The target was an EthD family reductase from a Gammaproteobacteria bacterium, possibly a single domain of it.

Target sequence: MLKVLVLVHRRPGLTHEEFTRGYRDEVGPAVAQNVPGVIRYAQNHHPQQRDGSDAPWDGVGELWLADLAAWQRVQEFAASPAGQAVVDLEAKYIDRSRMTILVCDEVVMKDDGAEMPRPPQPLPADSGGAGGTASGA

Starting nanobody, numbered sequentially along the chain: QVQLVESGGGLVQAGGSLRLSCAASGSTLSRYPVGWYRQAPGKQRDFLAVILINGVTKYADSVKGRFTISRDNAKNTAYLQMNSLKVEDTAVYYCAAGTPDADYEVYWGQGTQVTVSS

In silico complex, binder last:
Amino acid sequence: MLKVLVLVHRRPGLTHEEFTRGYRDEVGPAVAQNVPGVIRYAQNHHPQQRDGSDAPWDGVGELWLADLAAWQRVQEFAASPAGQAVVDLEAKYIDRSRMTILVCDEVVMKDDGAEMPRPPQPLPADSGGAGGTASGA
Amino acid sequence: QVQLVESGGGLVQAGGSLRLSCAASGSTLSRYPVGWYRQAPGKQRDFLAVILINGVTKYADSVKGRFTISRDNAKNTAYLQMNSLKVEDTAVYYCAAGTPDADYEVYWGQGTQVTVSS
């Protein structure tokens, strides 16, 4: 599994709030909907250091890709007219001159979700029938 | 599997207007970026306009201000409004669903001829 990390700074002149809204609400959907070969995309907002102080970045994007061939297709997309439309949108909020892109081999060391036991089905539903479901799972 | 059919081409005088349609069937067009391209005889296929899934658009410099791409999801159709047509705009016009050379699958229409007379 390939992991691409995109460390971003807000464009000069934006407030943190303006950056957060544009990055989350405009850039995020455009990348998620249009960039080919992305298995998962996540944005990390308001990054802070361990002591609670501000991180040097305003956001960290994560893309999951199958392999380097998929990453090459993302780069071909970025060079295409459709990809340049996404780049132009990014440039409204992100200082692209300070963007750092790290292409990593992801090695998963722990995955608690794999092959987890199924919970037992509750017995009383057949006899009682009553009860709402609480939202919040 | 998207099937695309272009229509609205024809003969028009210079300075005139045409509206091209790209009607989709087999799947919803709203799931793809849609692009318009053209190819004149003996020339490479040129990019004209694209509309992304989220509605963001981009135009080639040669048509910016004269051409407008749009999408009507209810009709499963994309459009290219072409104004202030020039003889140089004479070509076969194609729509595509997907991003050529970048997507795993790209669907093309058959093309429609546009001829601009002086």
């Amino acid at each position: 599994m390939l992991k691409v990390l995109v460390l971003v700074h807000r464009r000069p002149g934006l407030t943190h709030e303006e950056f957060t809204r544009g990055y989350r609400d405009e850039v995020g959907p455009a990348v998620a909907q249009n960039v080919p070969g992305v298995i998962r995309y996540a944005q990390n907002h308001h990054p802070q250091q361990r002591d609670g102080s501000d991180a040097p970045w305003d956001g960290v994007g994560e893309l999951w890709l199958a392999d380097l061939a998929a990453w090459q297709r993302v780069q071909e997309f970025a060079a295409s007219p459709a990809g340049q439309a996404v780049v132009d949108l990014e440039a409204k909020y992100i200082d692209r001159s300070r963007m750092t892109i790290l292409v990593c081999d992801e090695v998963v060391m722990k995955d608690d979700g794999a092959e987890m036991p199924r919970p037992p089905q509750p017995l009383p539903a057949d006899s009682g029938g009553a009860g709402g479901t609480a939202s919040g799972a | 599997q998207v099937q695309l059919v272009e229509s609205g081409g024809g003969l028009v005088q210079a300075g005139g207007s045409l509206r091209l349609s790209c009607a989709a069937s087999g799947s919803t067009l709203s799931r793809y970026p849609v692009g318009w391209y053209r190819q004149a005889p003996g020339k490479q296929r040129d990019f004209l306009a694209v509309i992304l899934i989220n509605g963001v658009t981009k135009y080639a410099d040669s048509v910016k201000g004269r051409f407008t791409i749009s999408r009507d999801n209810a009709k499963n159709t994309a459009y290219l409004q072409m104004n202030s047509l020039k003889v140089e705009d004479t070509a076969v016009y194609y729509c595509a669903a997907g991003t050529p050379d970048a997507d795993y699958e790209v669907y093309w229409g058959q093309g429609t001829q546009v001829t601009v007379s002086s």

Every structure and effect on binding described here was computed, so each is a plausible estimate and none is a measurement.

The first candidate, T99S in CDR3, gave a predicted gain and became the parent sequence. T99 had rested against the target's F77, whereas the smaller serine only grazed target P36, and the pose shifted. Binder P33 and Y37 now met target A82 and P81 respectively, and binder P100 formed a backbone hydrogen bond with target G37. Binder V56 left target A85, and binder A102 left F77. Removing a methyl group may have let the nanobody settle differently, since the serine itself contributed little contact.

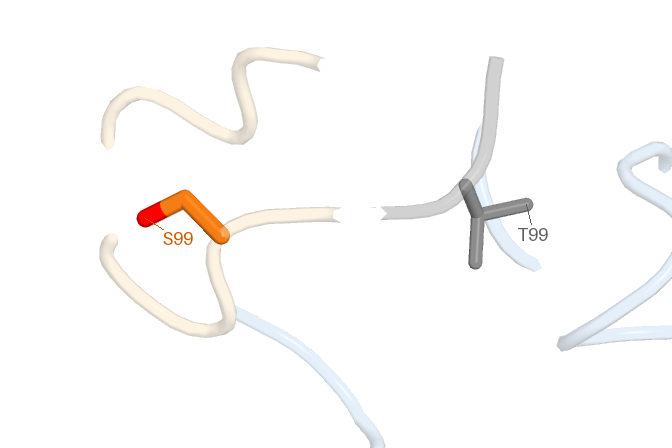
T99S with the old binder laid onto the new pose, in close-up colours of gray for old side chains, orange for new and blue for target residues, none of which was near enough to draw here. Each close-up shows one of several predicted models, with close polar atoms joined by dashes; the text goes by what most predictions agree on, which may be fewer bonds.

R31D in CDR1 left predicted affinity essentially unchanged and was not kept. Neither arginine nor aspartate held a steady contact with the target, which probably explains why reversing the charge mattered so little.

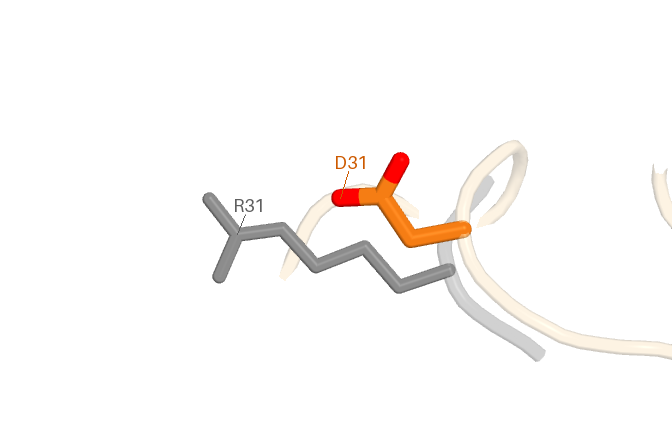
R31D, with no target residue near enough to draw.

Combining P33I in CDR1, L52W in CDR2 and P100N in CDR3 produced a large predicted loss. In the parent sequence, P33 had touched target A82, L52 had nestled among target N34, A82, A85 and V86, and P100 had bonded to the backbone of target G37. The candidate could not be placed reliably on the target. Tryptophan may have been too bulky for the leucine's site, but the three substitutions could not be judged separately.

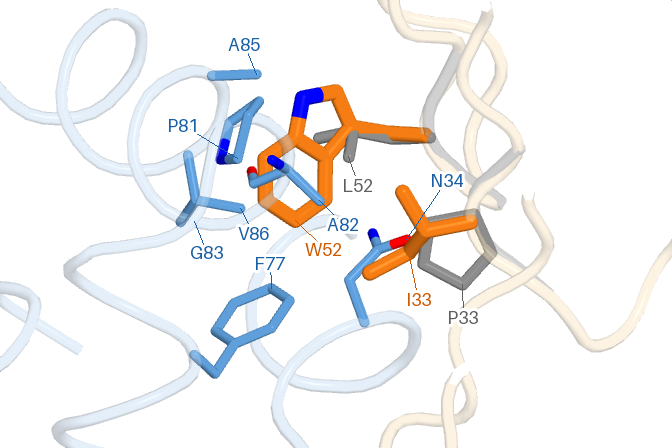
L52W and P33I laid onto the earlier design's pose, with target N34, F77, P81, A82, G83, A85 and V86.

A candidate with G98Q, Y104A and V106I, all in CDR3, came out ahead in the prediction, and all three substitutions entered the parent sequence. Q98 reached target F77, where glycine had made no steady contact. Y104 had covered target P36, R73, E76 and F77, while alanine retained only P36 and R73. Position 106 had no steady contact with either side chain, and binder P33 moved from target A82 to N34. The tyrosine's broad contact was evidently dispensable in this combination, though no single substitution could be credited.

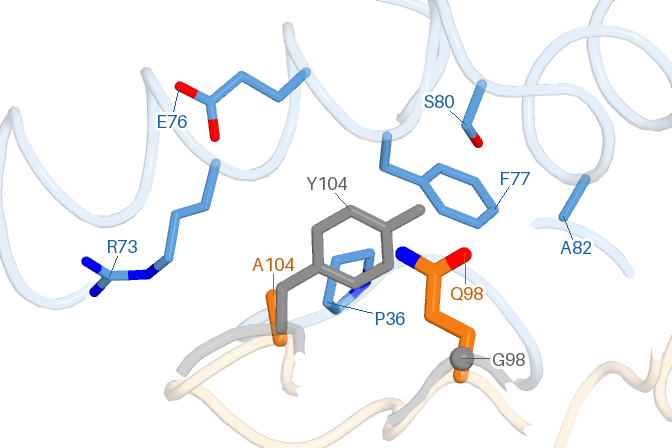
Y104A and G98Q, with target P36, R73, E76, F77, S80 and A82.

With L52I in CDR2, the candidate scored level with the parent sequence in the prediction and was set aside. Isoleucine met the same target residues as leucine: N34, A82, A85 and V86. Binder P33 and V50 picked up target A82 and P81 respectively, while binder N54 lost its hydrogen bond to N34. This largely nonpolar patch appeared to accept either branching pattern in an aliphatic side chain of this size.

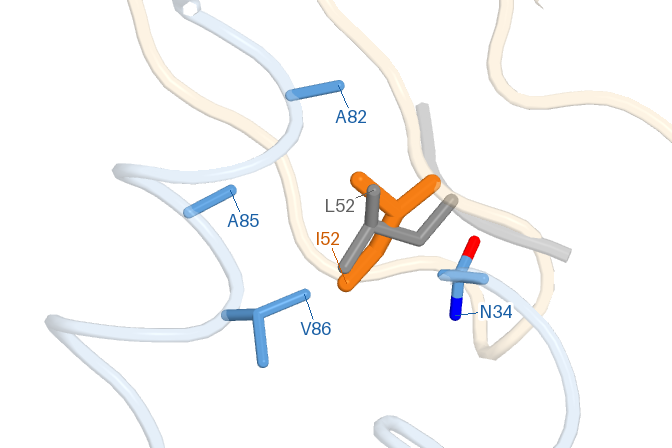
L52I, with target N34, A82, A85 and V86.

P100M in CDR3 made no appreciable predicted difference, so proline stayed. Methionine preserved the backbone hydrogen bond with target G37 and also lay against target N34 and P36. The added contact brought no benefit, perhaps because ordering a long, flexible side chain carries a cost.

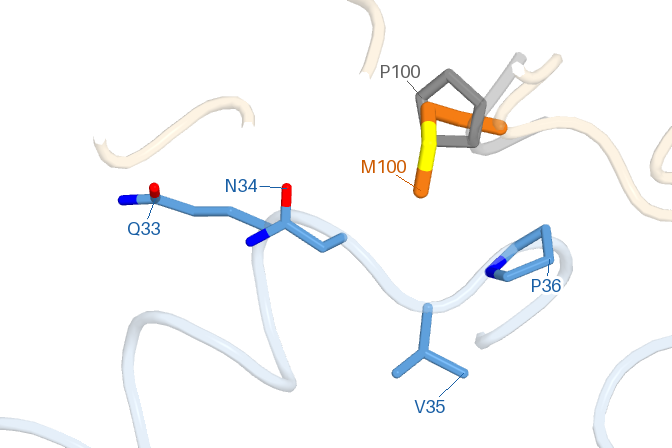
P100M, with target Q33, N34, V35 and P36.

Predicted affinity was far lower when P100E, A102M and A104P were introduced together in CDR3. E100 had no steady contact, so the backbone bond to target G37 was gone. A102 had hydrogen-bonded through its backbone to target R73, which methionine merely brushed. P104 likewise only brushed R73, where alanine had sat against both R73 and target P36. Binder P33 also lost target N34. The loop seemed to have slipped from its backbone anchors, though the responsible substitution was unclear.

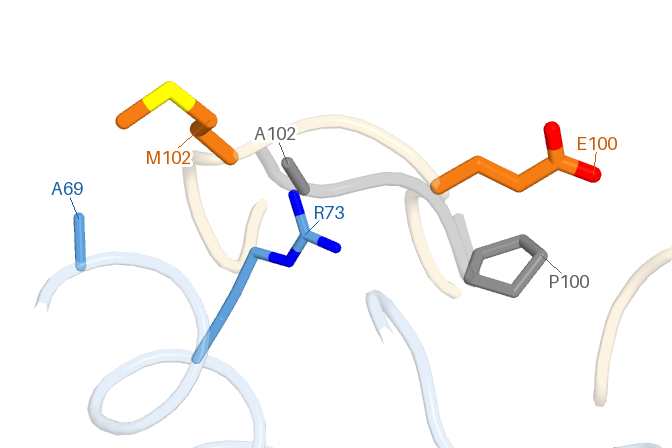
P100E and A102M with the old binder laid onto the new pose, showing target A69 and R73.

Another CDR3 combination, Q98V, P100Y and D103E, also fell far behind in the prediction. V98 lost the glutamine's contact with target F77, and E103 lost the aspartate's faint touch on target R73. Y100 lay against target P36, F77 and S80 and hydrogen-bonded to S80, but the backbone bond to target G37 disappeared. So did the bond from binder A102 to R73, along with the contacts of binder A104 with P36 and binder P33 with target N34. The new aromatic contacts apparently could not make up for a loop unseated by the combined changes.

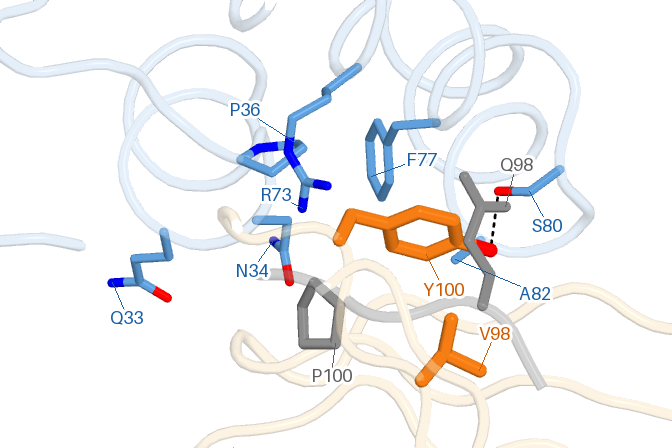
P100Y and Q98V, with target Q33, N34, P36, R73, F77, S80 and A82.

N54Y in CDR2 caused a large predicted loss by itself. Asparagine had touched target A30, hydrogen-bonded through its backbone to target Q33, and formed another hydrogen bond with target N34. Tyrosine gave up all of these and lay against target P29 and P122 instead. A compact polar side chain probably suited this helix because it could hydrogen-bond at close range, where a ring would not fit the same way.

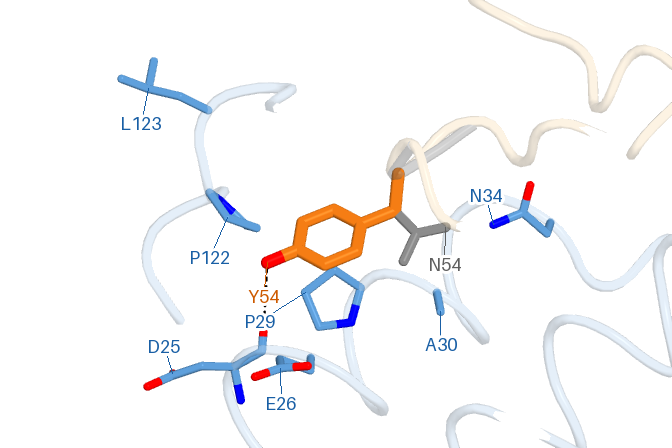
N54Y with the old binder laid onto the new pose, showing target D25, E26, P29, A30, N34, P122 and L123.

The prediction was about even for D101L in CDR3, which was not carried forward. Aspartate and leucine both only skimmed target P36 and G37, suggesting that neither charge nor hydrophobicity counted for much there.

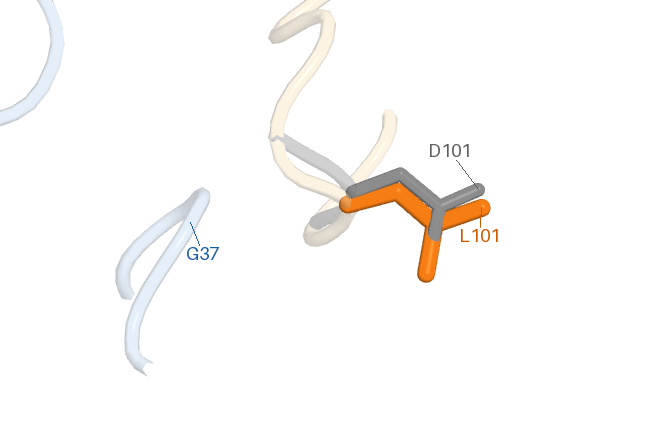
D101L, with target G37.

D101G at the same position also scored alongside the parent sequence in the prediction, and aspartate remained. Glycine replaced the faint contacts with a backbone hydrogen bond to target G37. Its extra flexibility may have offset that bond, but the contacts alone did not explain the neutral result.

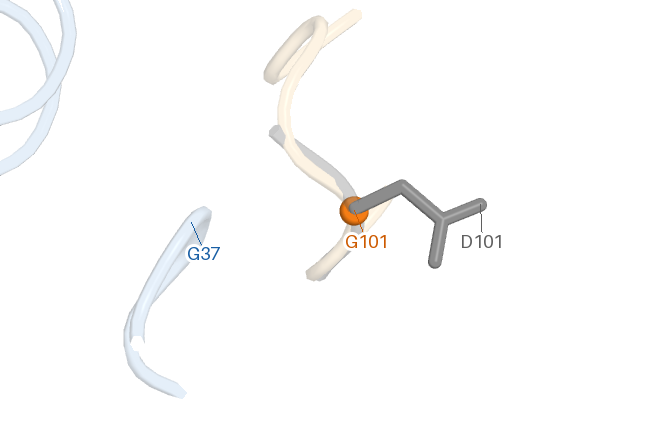
D101G, with target G37.

V50Y in CDR2 scored far below the parent sequence in the prediction. Valine had sat against target A82, and tyrosine touched both A82 and P81, while binder N54 lost its hydrogen bond to target N34. That bond had also vanished with L52I at no evident cost, so its loss was an incomplete explanation. The ring may have crowded the target helix in a space better suited to valine.

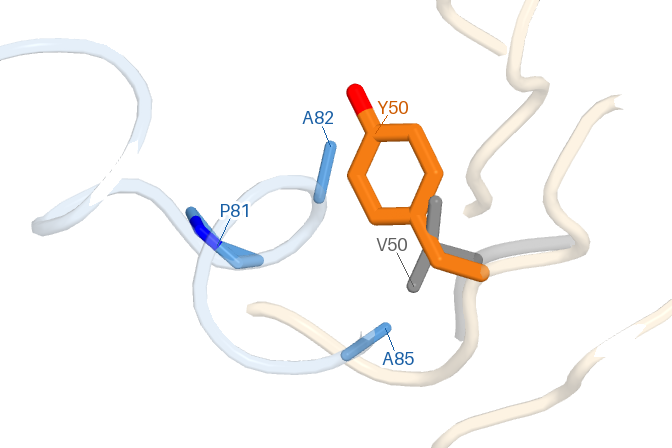
V50Y, with target P81, A82 and A85.

Predicted affinity held steady with Q98A in CDR3, and glutamine was retained. Alanine made no steady contact where glutamine had reached target F77. That contact therefore seemed to be worth little, and was unlikely to explain the earlier gain from G98Q, Y104A and V106I on its own.

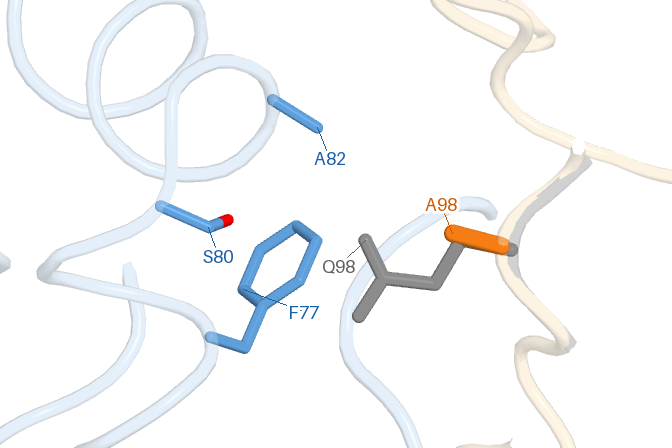
Q98A, with target F77, S80 and A82.

L52F and I53T in CDR2, together with S99K in CDR3, put the candidate far behind in the prediction. L52 had filled the patch formed by target N34, A82, A85 and V86. I53 had leaned on target Q33 and N34, with a backbone hydrogen bond to N34, and S99 had grazed target P36. No dependable pose emerged for the candidate. Added bulk at 52, reduced hydrophobicity at 53 or a long charged side chain at 99 could each have contributed.

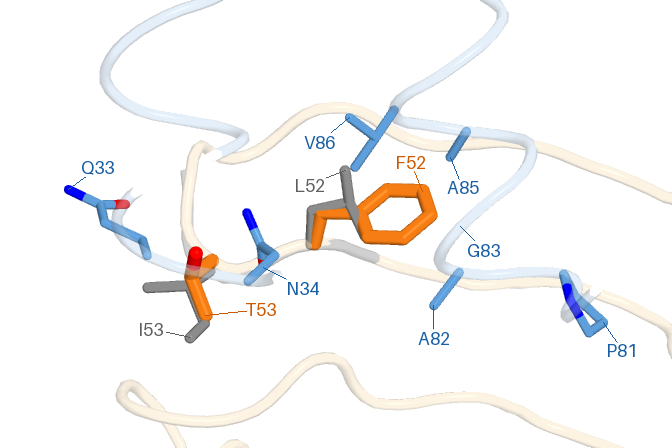
L52F and I53T laid onto the earlier design's pose, with target Q33, N34, P81, A82, G83, A85 and V86.

For L52A alone, predicted affinity was much lower. Leucine had bridged target N34 and the helix bearing A82, A85 and V86, and with alanine the complex could not be modelled with confidence. A methyl group was presumably too small to fill this space. Given that isoleucine had been tolerated, the site appeared to need a medium-sized hydrophobic side chain.

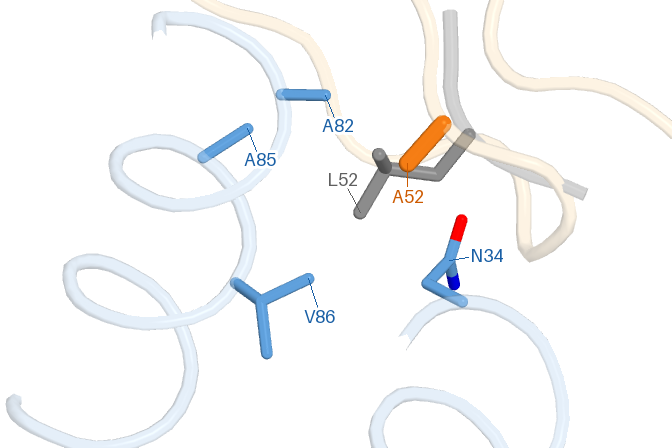
L52A, with target N34, A82, A85 and V86.

P100T in CDR3 scored above the parent sequence in the prediction and was adopted. Threonine kept the backbone hydrogen bond with target G37 and added contact with target N34. Methionine had done both without a gain, so that contact was not a sufficient explanation. The short, branched threonine may have reached N34 at less cost in flexibility.

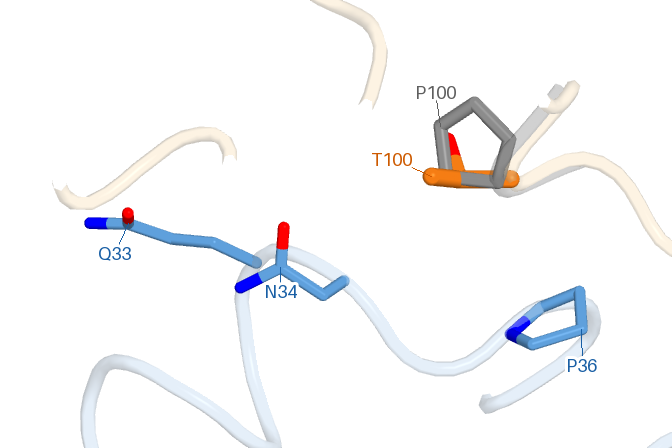
P100T, with target Q33, N34 and P36.

D103E in CDR3 brought neither a predicted gain nor a loss and was not kept. Both acidic side chains made only glancing contact with target R73, and binder D101 gained a backbone hydrogen bond with target G37 to no evident benefit. Although the parent sequence had since changed, this suggested that D103E was not the main cause of the loss seen when it accompanied Q98V and P100Y.

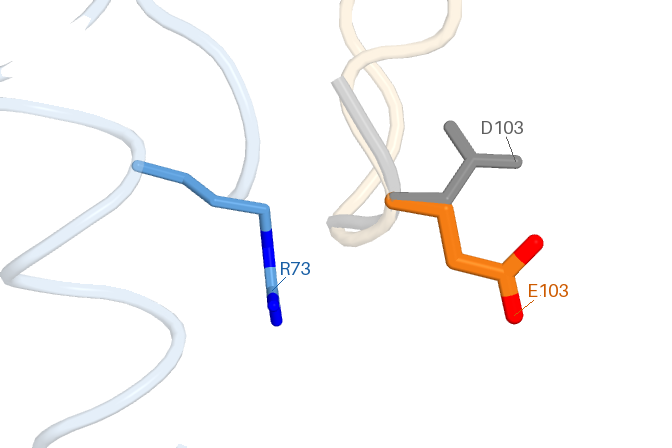
D103E, with target R73.

The best design carried G98Q, T99S, P100T, Y104A and V106I, all in CDR3. It came out far ahead of the starting nanobody in the prediction, with a confidently modelled interface.

Final sequence: QVQLVESGGGLVQAGGSLRLSCAASGSTLSRYPVGWYRQAPGKQRDFLAVILINGVTKYADSVKGRFTISRDNAKNTAYLQMNSLKVEDTAVYYCAAQSTDADAEIYWGQGTQVTVSS

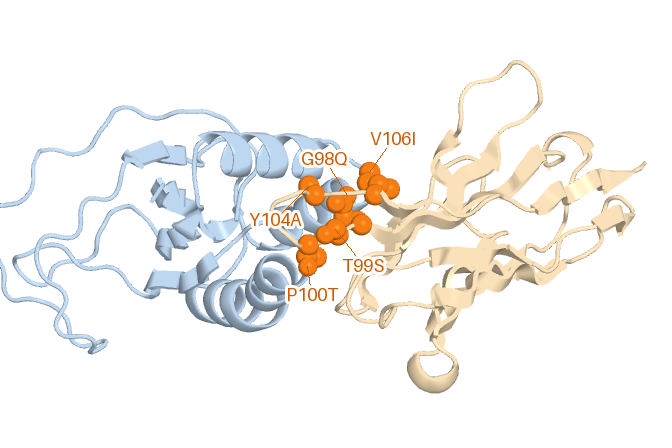
The whole final complex, with the target in pale blue, the binder in pale orange and side chains that differ from the start as orange spheres.

The predictions favored a binder whose CDR2 fitted closely between the target helices bearing N34 and A85. Binder position 52 needed leucine or isoleucine, position 50 favored the compact valine, and position 54 favored asparagine for hydrogen bonding near target Q33 and N34. Binder I53 also held N34. Binder K58 formed a salt bridge with target D88, and framework Y37 and F47 rested on target P81, although these three were never varied.

In CDR3, the predictions favored small side chains and intact backbone hydrogen bonds: serine at 99, threonine at 100 bonded to target G37, and alanine at 102 bonded to target R73. Alanine at 104 sufficed against target P36 and R73. Binder positions 31, 98, 101 and 103 tolerated the single substitutions tried. The changes to avoid were tyrosine at 50 or 54, alanine at 52, and CDR3 combinations that broke the bonds to G37 and R73. Aromatic residues at 52 were also suspect, though they were tried only alongside other substitutions.